Q: A tryptophan on a loop near the target's N-terminus marks one edge of this site, which also holds phenylalanines and several charged side chains. The target is a bacterial tetratricopeptide repeat protein, and the binder is a helical minibinder of 82 residues.

Target: MPASWDQNKFDRWQELRKRLKECKRAKEYAQVIEVARTIIDLDKEAPFICIMTPLFYKEIGAAYEKLGDLSEAIRNYQISLNGFKKHRESNETNKPDDWLKDIHSLSKKIERL

Starting binder: NEEEEEEEFRISKQKLKKLKEKFKKPGEKEAAESILDWAEEQLKEYKSSEDKEEYKEELKEARAFMDEYAEILEKKLKKEEQ

Structure prediction before any mutation:
Amino acid sequence: MPASWDQNKFDRWQELRKRLKECKRAKEYAQVIEVARTIIDLDKEAPFICIMTPLFYKEIGAAYEKLGDLSEAIRNYQISLNGFKKHRESNETNKPDDWLKDIHSLSKKIERL
Amino acid sequence: NEEEEEEEFRISKQKLKKLKEKFKKPGEKEAAESILDWAEEQLKEYKSSEDKEEYKEELKEARAFMDEYAEILEKKLKKEEQ
């Protein structure tokens, strides 16, 4: 899907990714959730970036698991899993085994919770 | 496989670099340059990391982004040829 490039939104994307890494290192899991949600929302405004949103739903799931909210962890892991499956079905640029490891690991995680 | 991930990254990087040079307007060229710069940062972090597994998903994401934008540029070039 072609969209006009917006450098300000791309720079915002890079800033959010750095912030997410910082929050993860600091084990600030509530902040991880908020930053990852902001990244997911940015995809809606900036489709030209092609943000791989299933990765960020996985981050949210992992953060909820650390906080002990298992129902939200499972919900976000399921959204992530479904998103990876959909991406593989709909994108011509995927390599044959792209994201299969993520799908397998998410399936196992959901079963064990 | 670390060597396979890096080789795939190099192939995608080279493809996008060649495609961006076919556009004279700054919009597509500037976007491709930004993507390439960000992707190179992910590669550097991956190569310098002690925990490769932590950065491997980000490297794969960077390769995928370059591939998706290269496809966008290819479609634009074919559309102009019609």
């Amino acid at each position: 899907m072609p969209a006009s490039w917006d450098q300000n939104k791309f720079d915002r994307w890079q800033e959010l990714r750095k912030r997410l890494k910082e929050c993860k290192r600091a084990k600030e899991y509530a902040q991880v959730i908020e930053v990852a949600r902001t990244i997911i929302d940015l995809d809606k405004e900036a489709p030209f970036i092609c943000i791989m949103t299933p990765l960020f739903y996985k981050e949210i799931g992992a953060a909820y698991e650390k906080l002990g909210d298992l129902s939200e962890a499972i919900r976000n892991y399921q959204i992530s899993l479904n998103g990876f499956k959909k991406h593989r079905e709909s994108n011509e640029t995927n390599k044959p085994d792209d994201w299969l490891k993520d799908i397998h690991s998410l399936s196992k995680k959901i079963e064990r919770l | 496989n670390e060597e396979e991930e890096e080789e795939e990254f190099r192939i995608s990087k080279q493809k996008l670099k060649k495609l961006k040079e076919k556009f004279k307007k700054p919009g597509e060229k500037e976007a491709a340059e930004s993507i390439l710069d960000w992707a190179e940062e992910q590669l550097k972090e991956y190569k310098s990391s002690e925990d490769k597994e932590e950065y491997k998903e980000e490297l794969k994401e960077a390769r995928a982004f370059m591939d998706e934008y290269a496809e966008i540029l290819e479609k634009k070039l074919k559309k102009e040829e019609q």

What are the outcomes based on?

A: Structures and binding changes alike come from a model's prediction of each variant's interface, not from measurement. Each trial edits the binder and is compared with the parent sequence, the best design so far.

Q: Trial 1 is E68F, on the third helix. The glutamate rests against target C50 and hydrogen-bonds to H87. What happens?

A: The edit is predicted to be tolerated, so the parent sequence stays. The ring lies against target F48 and I51, perhaps trading the hydrogen bond for nonpolar contact of similar value.

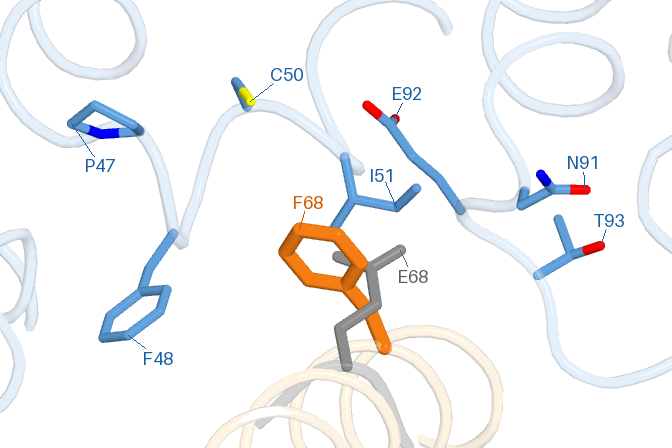
E68F near target F48, C50 and I51, with the old side chain gray, the new one orange and target residues blue. Here and below, any dashes link polar atoms that lie close in one sampled model; the text goes by what most predictions agree on, which may be fewer bonds.

Q: Trial 2 combines E45Q, K60M, E68H and E71K. Besides changing E68, it replaces salt bridges from E45 to target K21 and from K60 to target D102. K60 also touches target W99, and E71 touches T93.

A: Together they are predicted to be tolerated, and are not kept. Both bridges go, but H68 hydrogen-bonds to target E92 and K71 to the backbone of N91 and T93, which may compensate.

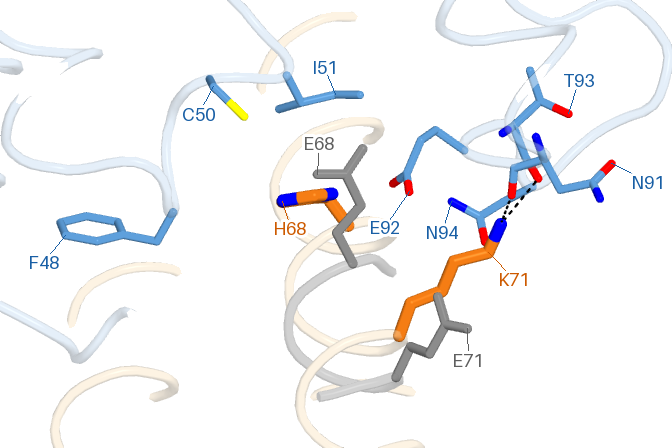
E68H and E71K beside target I51, N91, E92 and T93.

Q: Trial 3 is A31F, on the second helix, where alanine sits against that loop tryptophan, target W5.

A: This is predicted to be damaging. The ring reaches target W5, F10 and F48, but the binder shifts and its I35 loses W5. The space probably cannot take such bulk.

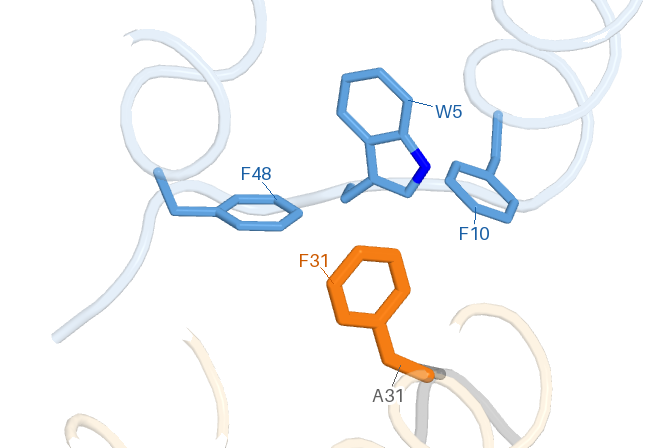
A31F among target W5, F10 and F48.

Q: Trial 4 makes E30Y, E41H and E68K. E30 has no stable partner, E41 grazes target Q14, and E68 meets C50 and H87.

A: The set is predicted to be severely damaging. No reliable binding arrangement emerges, so contacts cannot show which edit is responsible.

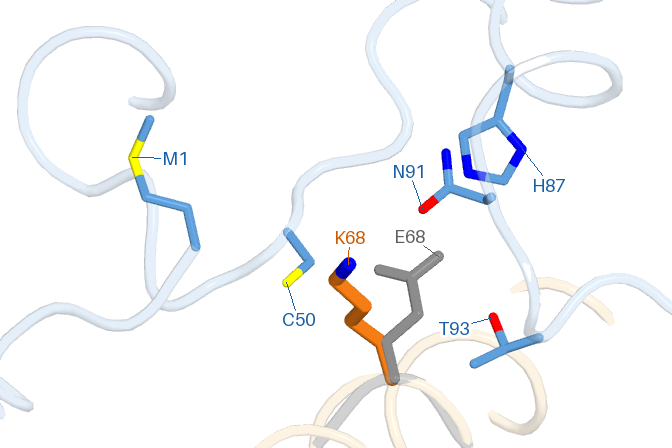
E68K laid onto the parent's pose, near target C50 and H87.

Q: What about trial 5, with E5L, K60E, A62V and D67E? K60 pairs with target D102, D67 brushes T93 and K95, and the other two make no lasting contact.

A: The prediction is that they are damaging. E60 loses target D102 and W99 and only skims K101. Methionine here was tolerated in trial 2, so the reversed charge may matter more than the lost bridge, though the other edits could contribute.

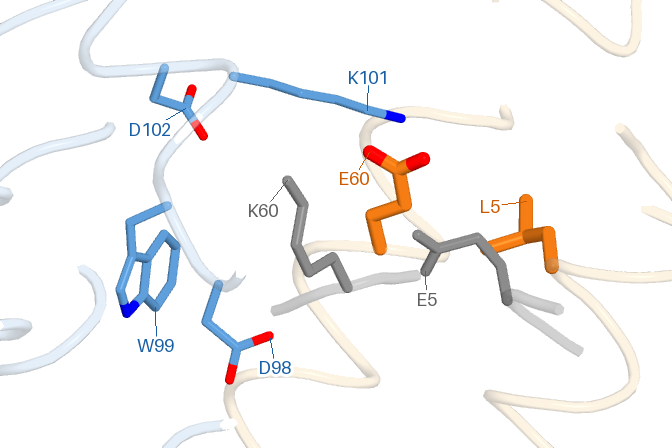
K60E and E5L, with target D98, W99, K101 and D102.

Q: Trial 6 brings E41N, R63A, F65S and E68V. R63 forms a salt bridge with target D98, F65 nestles against F10, I49 and C50, and E41 and E68 have their starting contacts.

A: These are predicted to be damaging. The binder moves, A63 loses contact, S65 hardly reaches target M52, and V68 meets I51. Removing a large ring from a nonpolar patch is a plausible cause, but is not tested alone.

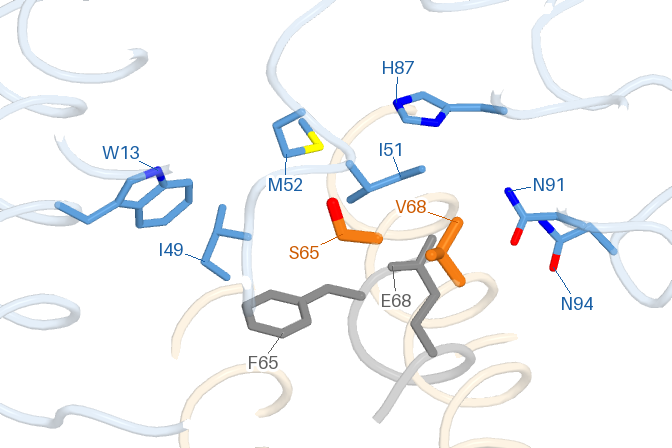
F65S and V68 from the E68V edit, near target I49, I51 and M52.

Q: Trial 7 is E41L, Y55R and R63K. E41 lies just within reach of target Q14, Y55 skims K21 and R25, and R63 pairs with D98.

A: The combination is predicted to be damaging. L41 and K63 hold no partner, while R55 puts a positive charge beside target K21 and R25. Repulsion and the lost bridge may both count.

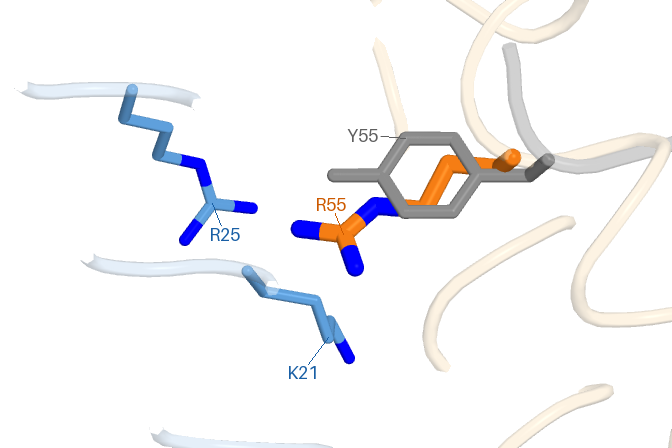
Y55R next to target K21 and R25.

Q: Trial 8 is W38S. The binder's tryptophan lies across target F10, Q14 and R17.

A: This single edit is predicted to be highly damaging, leaving the model unable to place the binder with confidence. Serine presumably cannot cover the stretch of helix that the broad ring does.

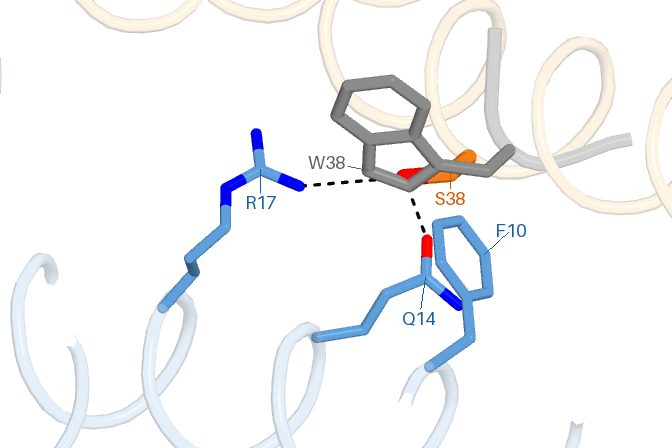
W38S facing target F10, Q14 and R17.

Q: Trial 9 has I35Q, E57Q, R63P and E68R. I35 touches target W5, E57 meets L55 and K58, R63 pairs with D98, and E68 bonds to H87.

A: They are predicted to be strongly damaging, with no dependable docked structure. Proline may disrupt the third helix, and glutamine may suit W5 poorly, but the effects cannot be separated.

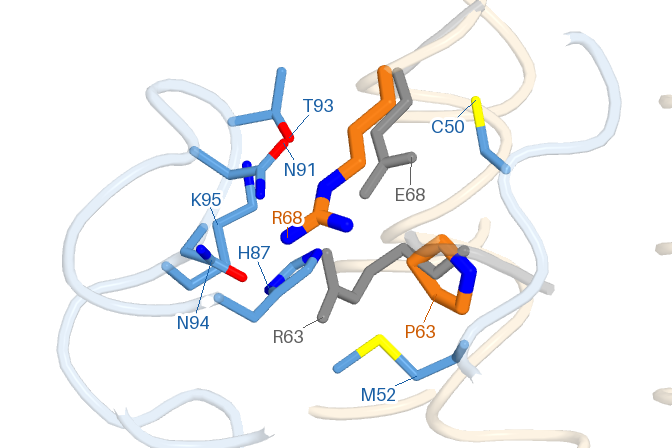
E68R and R63P laid onto the parent's pose, near target C50, H87 and K95.

Q: Trial 10 is E57H. The glutamate touches target L55 and pairs with K58, but sits near the like-charged D102.

A: Histidine is predicted to be tolerated, and the parent sequence stands. It keeps target L55 and hydrogen-bonds to D102, possibly offsetting the lost salt bridge.

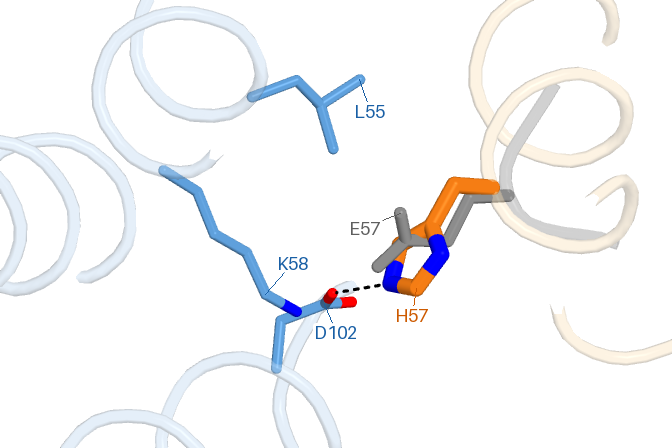
E57H with target L55, K58 and D102.

Q: Trial 11 joins K15R, A31G, E57K and E61Q. K15 has no regular partner, A31 touches target W5, E57 pairs with K58, and E61 pairs with R17 while touching M52 and L55.

A: The group is predicted to be tolerated, and is not carried forward. Q61 still hydrogen-bonds to target R17, K57 faces the like-charged K58, and binder S34 meets W5 as G31 nearly loses it. Gains and losses may cancel.

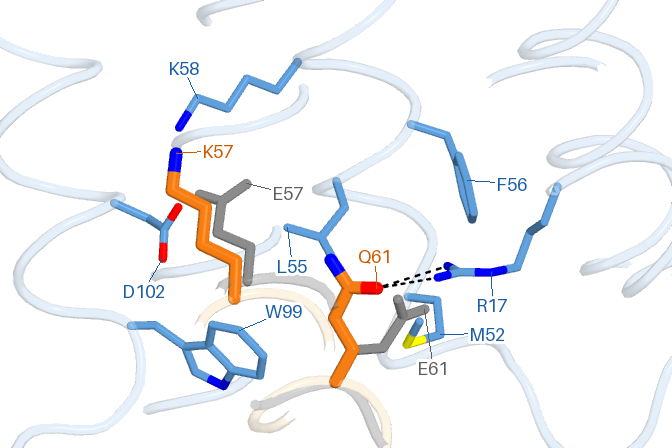
E61Q and E57K near target R17, M52, L55 and K58.

Q: Trial 12 is E61L alone, replacing the glutamate that pairs with target R17.

A: Leucine is predicted to be tolerated, leaving the parent sequence in place. It keeps target M52 and L55 and adds W13, suggesting that nonpolar contact can stand in for the charge pair.

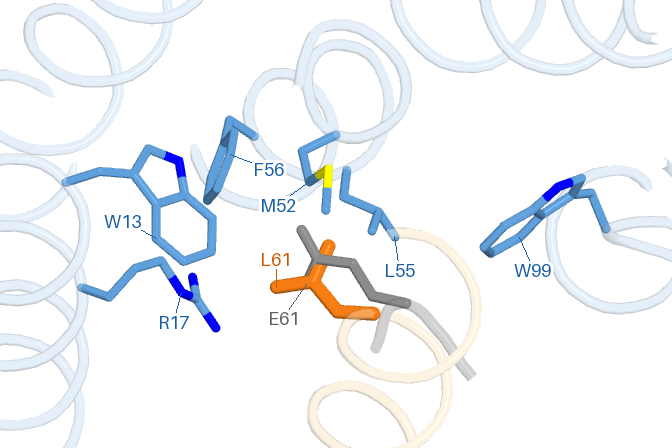
E61L among target W13, R17, M52 and L55.

Q: Trial 13 is E45F, at a salt bridge to target K21.

A: Here the edit is predicted to be damaging. F45 finds no lasting partner, and binder W38 loses target R17. Glutamine was tolerated in trial 2, so an unpartnered nonpolar ring may add to the cost of the broken bridge.

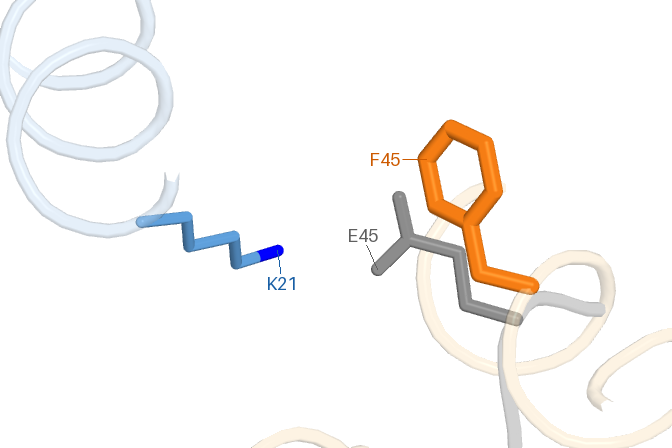
E45F beside target K21.

Q: Trial 14 makes I35L, E45T and E58W. I35 touches target W5, and both glutamates pair with K21.

A: The trio is predicted to be very damaging, and yields no trustworthy placement. Removing both acidic partners of target K21 is one possible reason, and tryptophan's bulk is another.

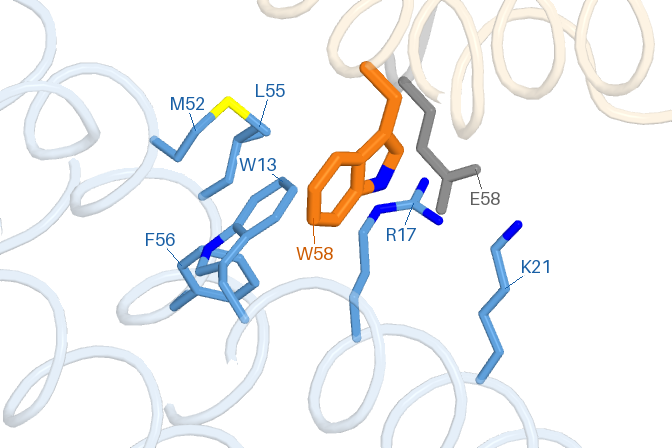
E58W near target W13, R17, K21 and L55.

Q: Trial 15 is E28D, E61H and E68F. E28 has no stable contact, E61 pairs with target R17, and E68 meets C50 and H87.

A: This set is predicted to be advantageous and becomes the parent sequence. H61 lies against target L55 and W99 and hydrogen-bonds to D102, F68 meets F48 and I51, and D28 stays unpartnered. Binder E53 also gains a salt bridge to target K101, while binder K60 loses D102. E68F alone changed little, so histidine may matter, but the credit belongs to the combination.

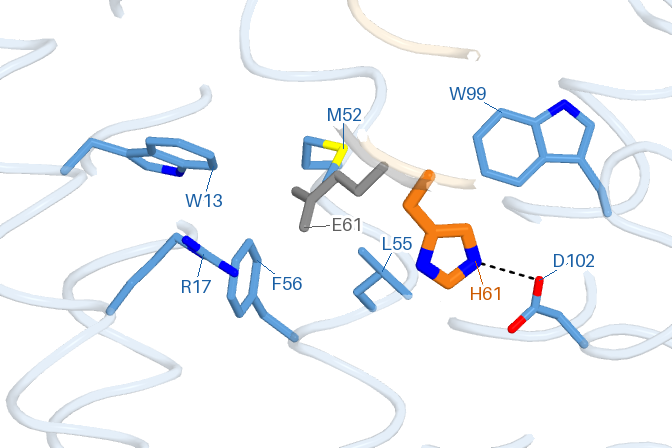
E61H with target R17, L55, W99 and D102.

Q: Trial 16 applies A31G to that new parent sequence, where the alanine still touches target W5.

A: Glycine is predicted to be advantageous and is kept. It scarcely touches W5, while binder Y69 gains target F48. Given the phenylalanine result, less bulk may let the surfaces settle together. The same edit brought no net gain in trial 11, so context may matter.

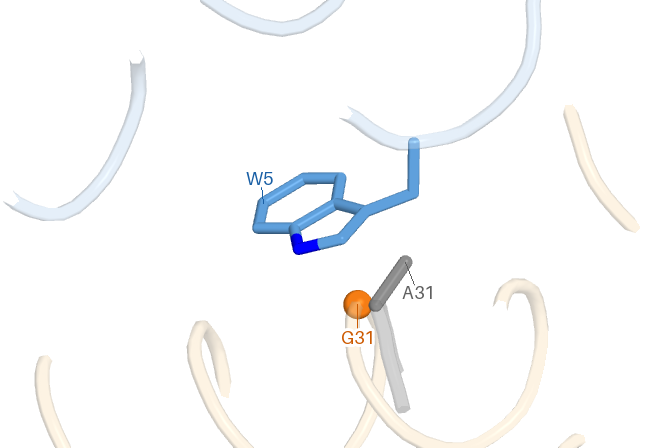
A31G opposite target W5.

Q: Trial 17 is A64I. In the current parent sequence, this alanine rests on target W99.

A: Isoleucine is predicted to be tolerated, and is not adopted. It keeps W99 and adds target D98, but binder K60 and R63 lose target D97 and K95 respectively, perhaps cancelling the gain.

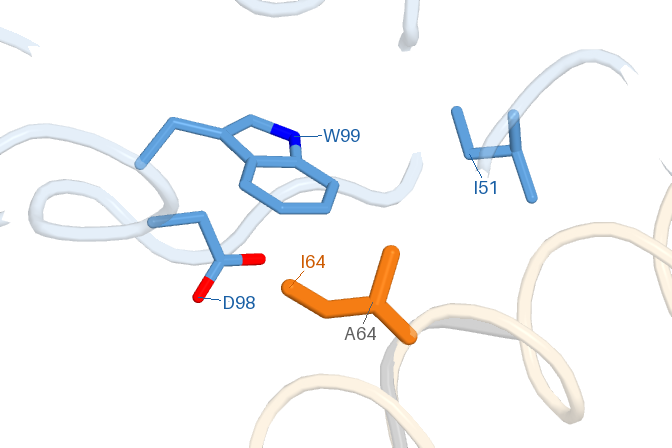
A64I near target I51, D98 and W99.

Q: Trial 18 combines E30Q, W38Y, E71N and L77V. E30 now touches target W5 and Q7, and W38 spans F10, W13, Q14, R17 and M52. E71 touches T93 and the like-charged E92, and L77 has no steady partner.

A: These edits are predicted to be advantageous, and all are kept. Q30 retains target Q7, Y38 covers W13, Q14 and R17, and N71 hydrogen-bonds to E92. Binder Q42 also gains a hydrogen bond to target R17. Relieving repulsion while keeping a ring at 38 may explain the gain, though no edit is isolated.

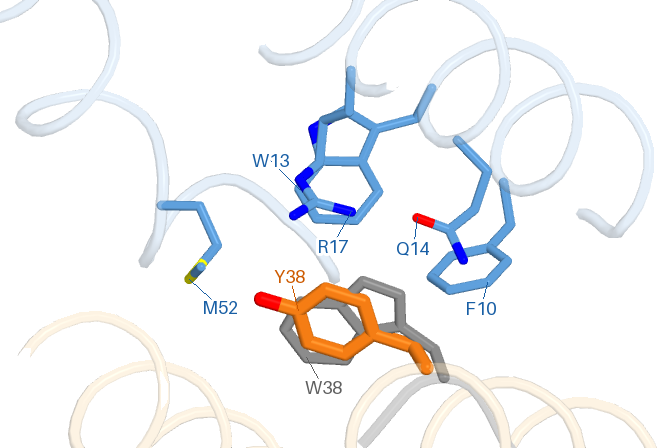
W38Y against target F10, W13, Q14, R17 and M52.

Q: Which design comes out best overall?

A: The one from trial 18, carrying E28D, E30Q, A31G, W38Y, E61H, E68F, E71N and L77V. Its interface is confidently modelled and is predicted to be far better than the starting one.

Final binder: NEEEEEEEFRISKQKLKKLKEKFKKPGDKQGAESILDYAEEQLKEYKSSEDKEEYKEELKHARAFMDFYANILEKKVKKEEQ

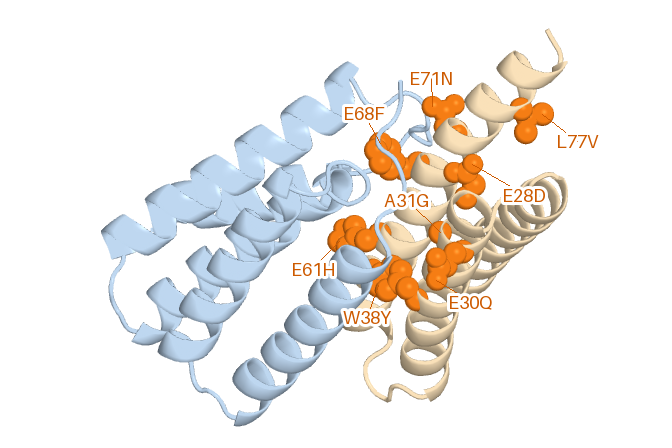
The whole final complex, with the target pale blue, the binder pale orange and side chains that differ from the start as orange spheres.

Q: What does this target want from a binder?

A: The predictions favor an aromatic ring at binder position 38, over target W13, Q14 and R17, and very little bulk at 31, opposite target W5, which binder S34 and I35 touch. In the best design, binder F65 and F68 cover the nonpolar patch around target F10, F48, I51 and M52. Position 61 accepts several kinds of side chain, with histidine reaching target W99 and D102.

Around that core, the favored design matches charges: binder E45 and E58 face target K21, binder E53 and E57 face K101, and binder R63 faces D98. A neutral asparagine at 71 meets target E92.

The clearest things to avoid are serine at 38 and phenylalanine at 31 or 45. With less certainty, since they came in groups, the predictions also disfavor serine at 65, proline at 63, glutamate at 60, positive charge at 55 or 68, and losing both partners of target K21.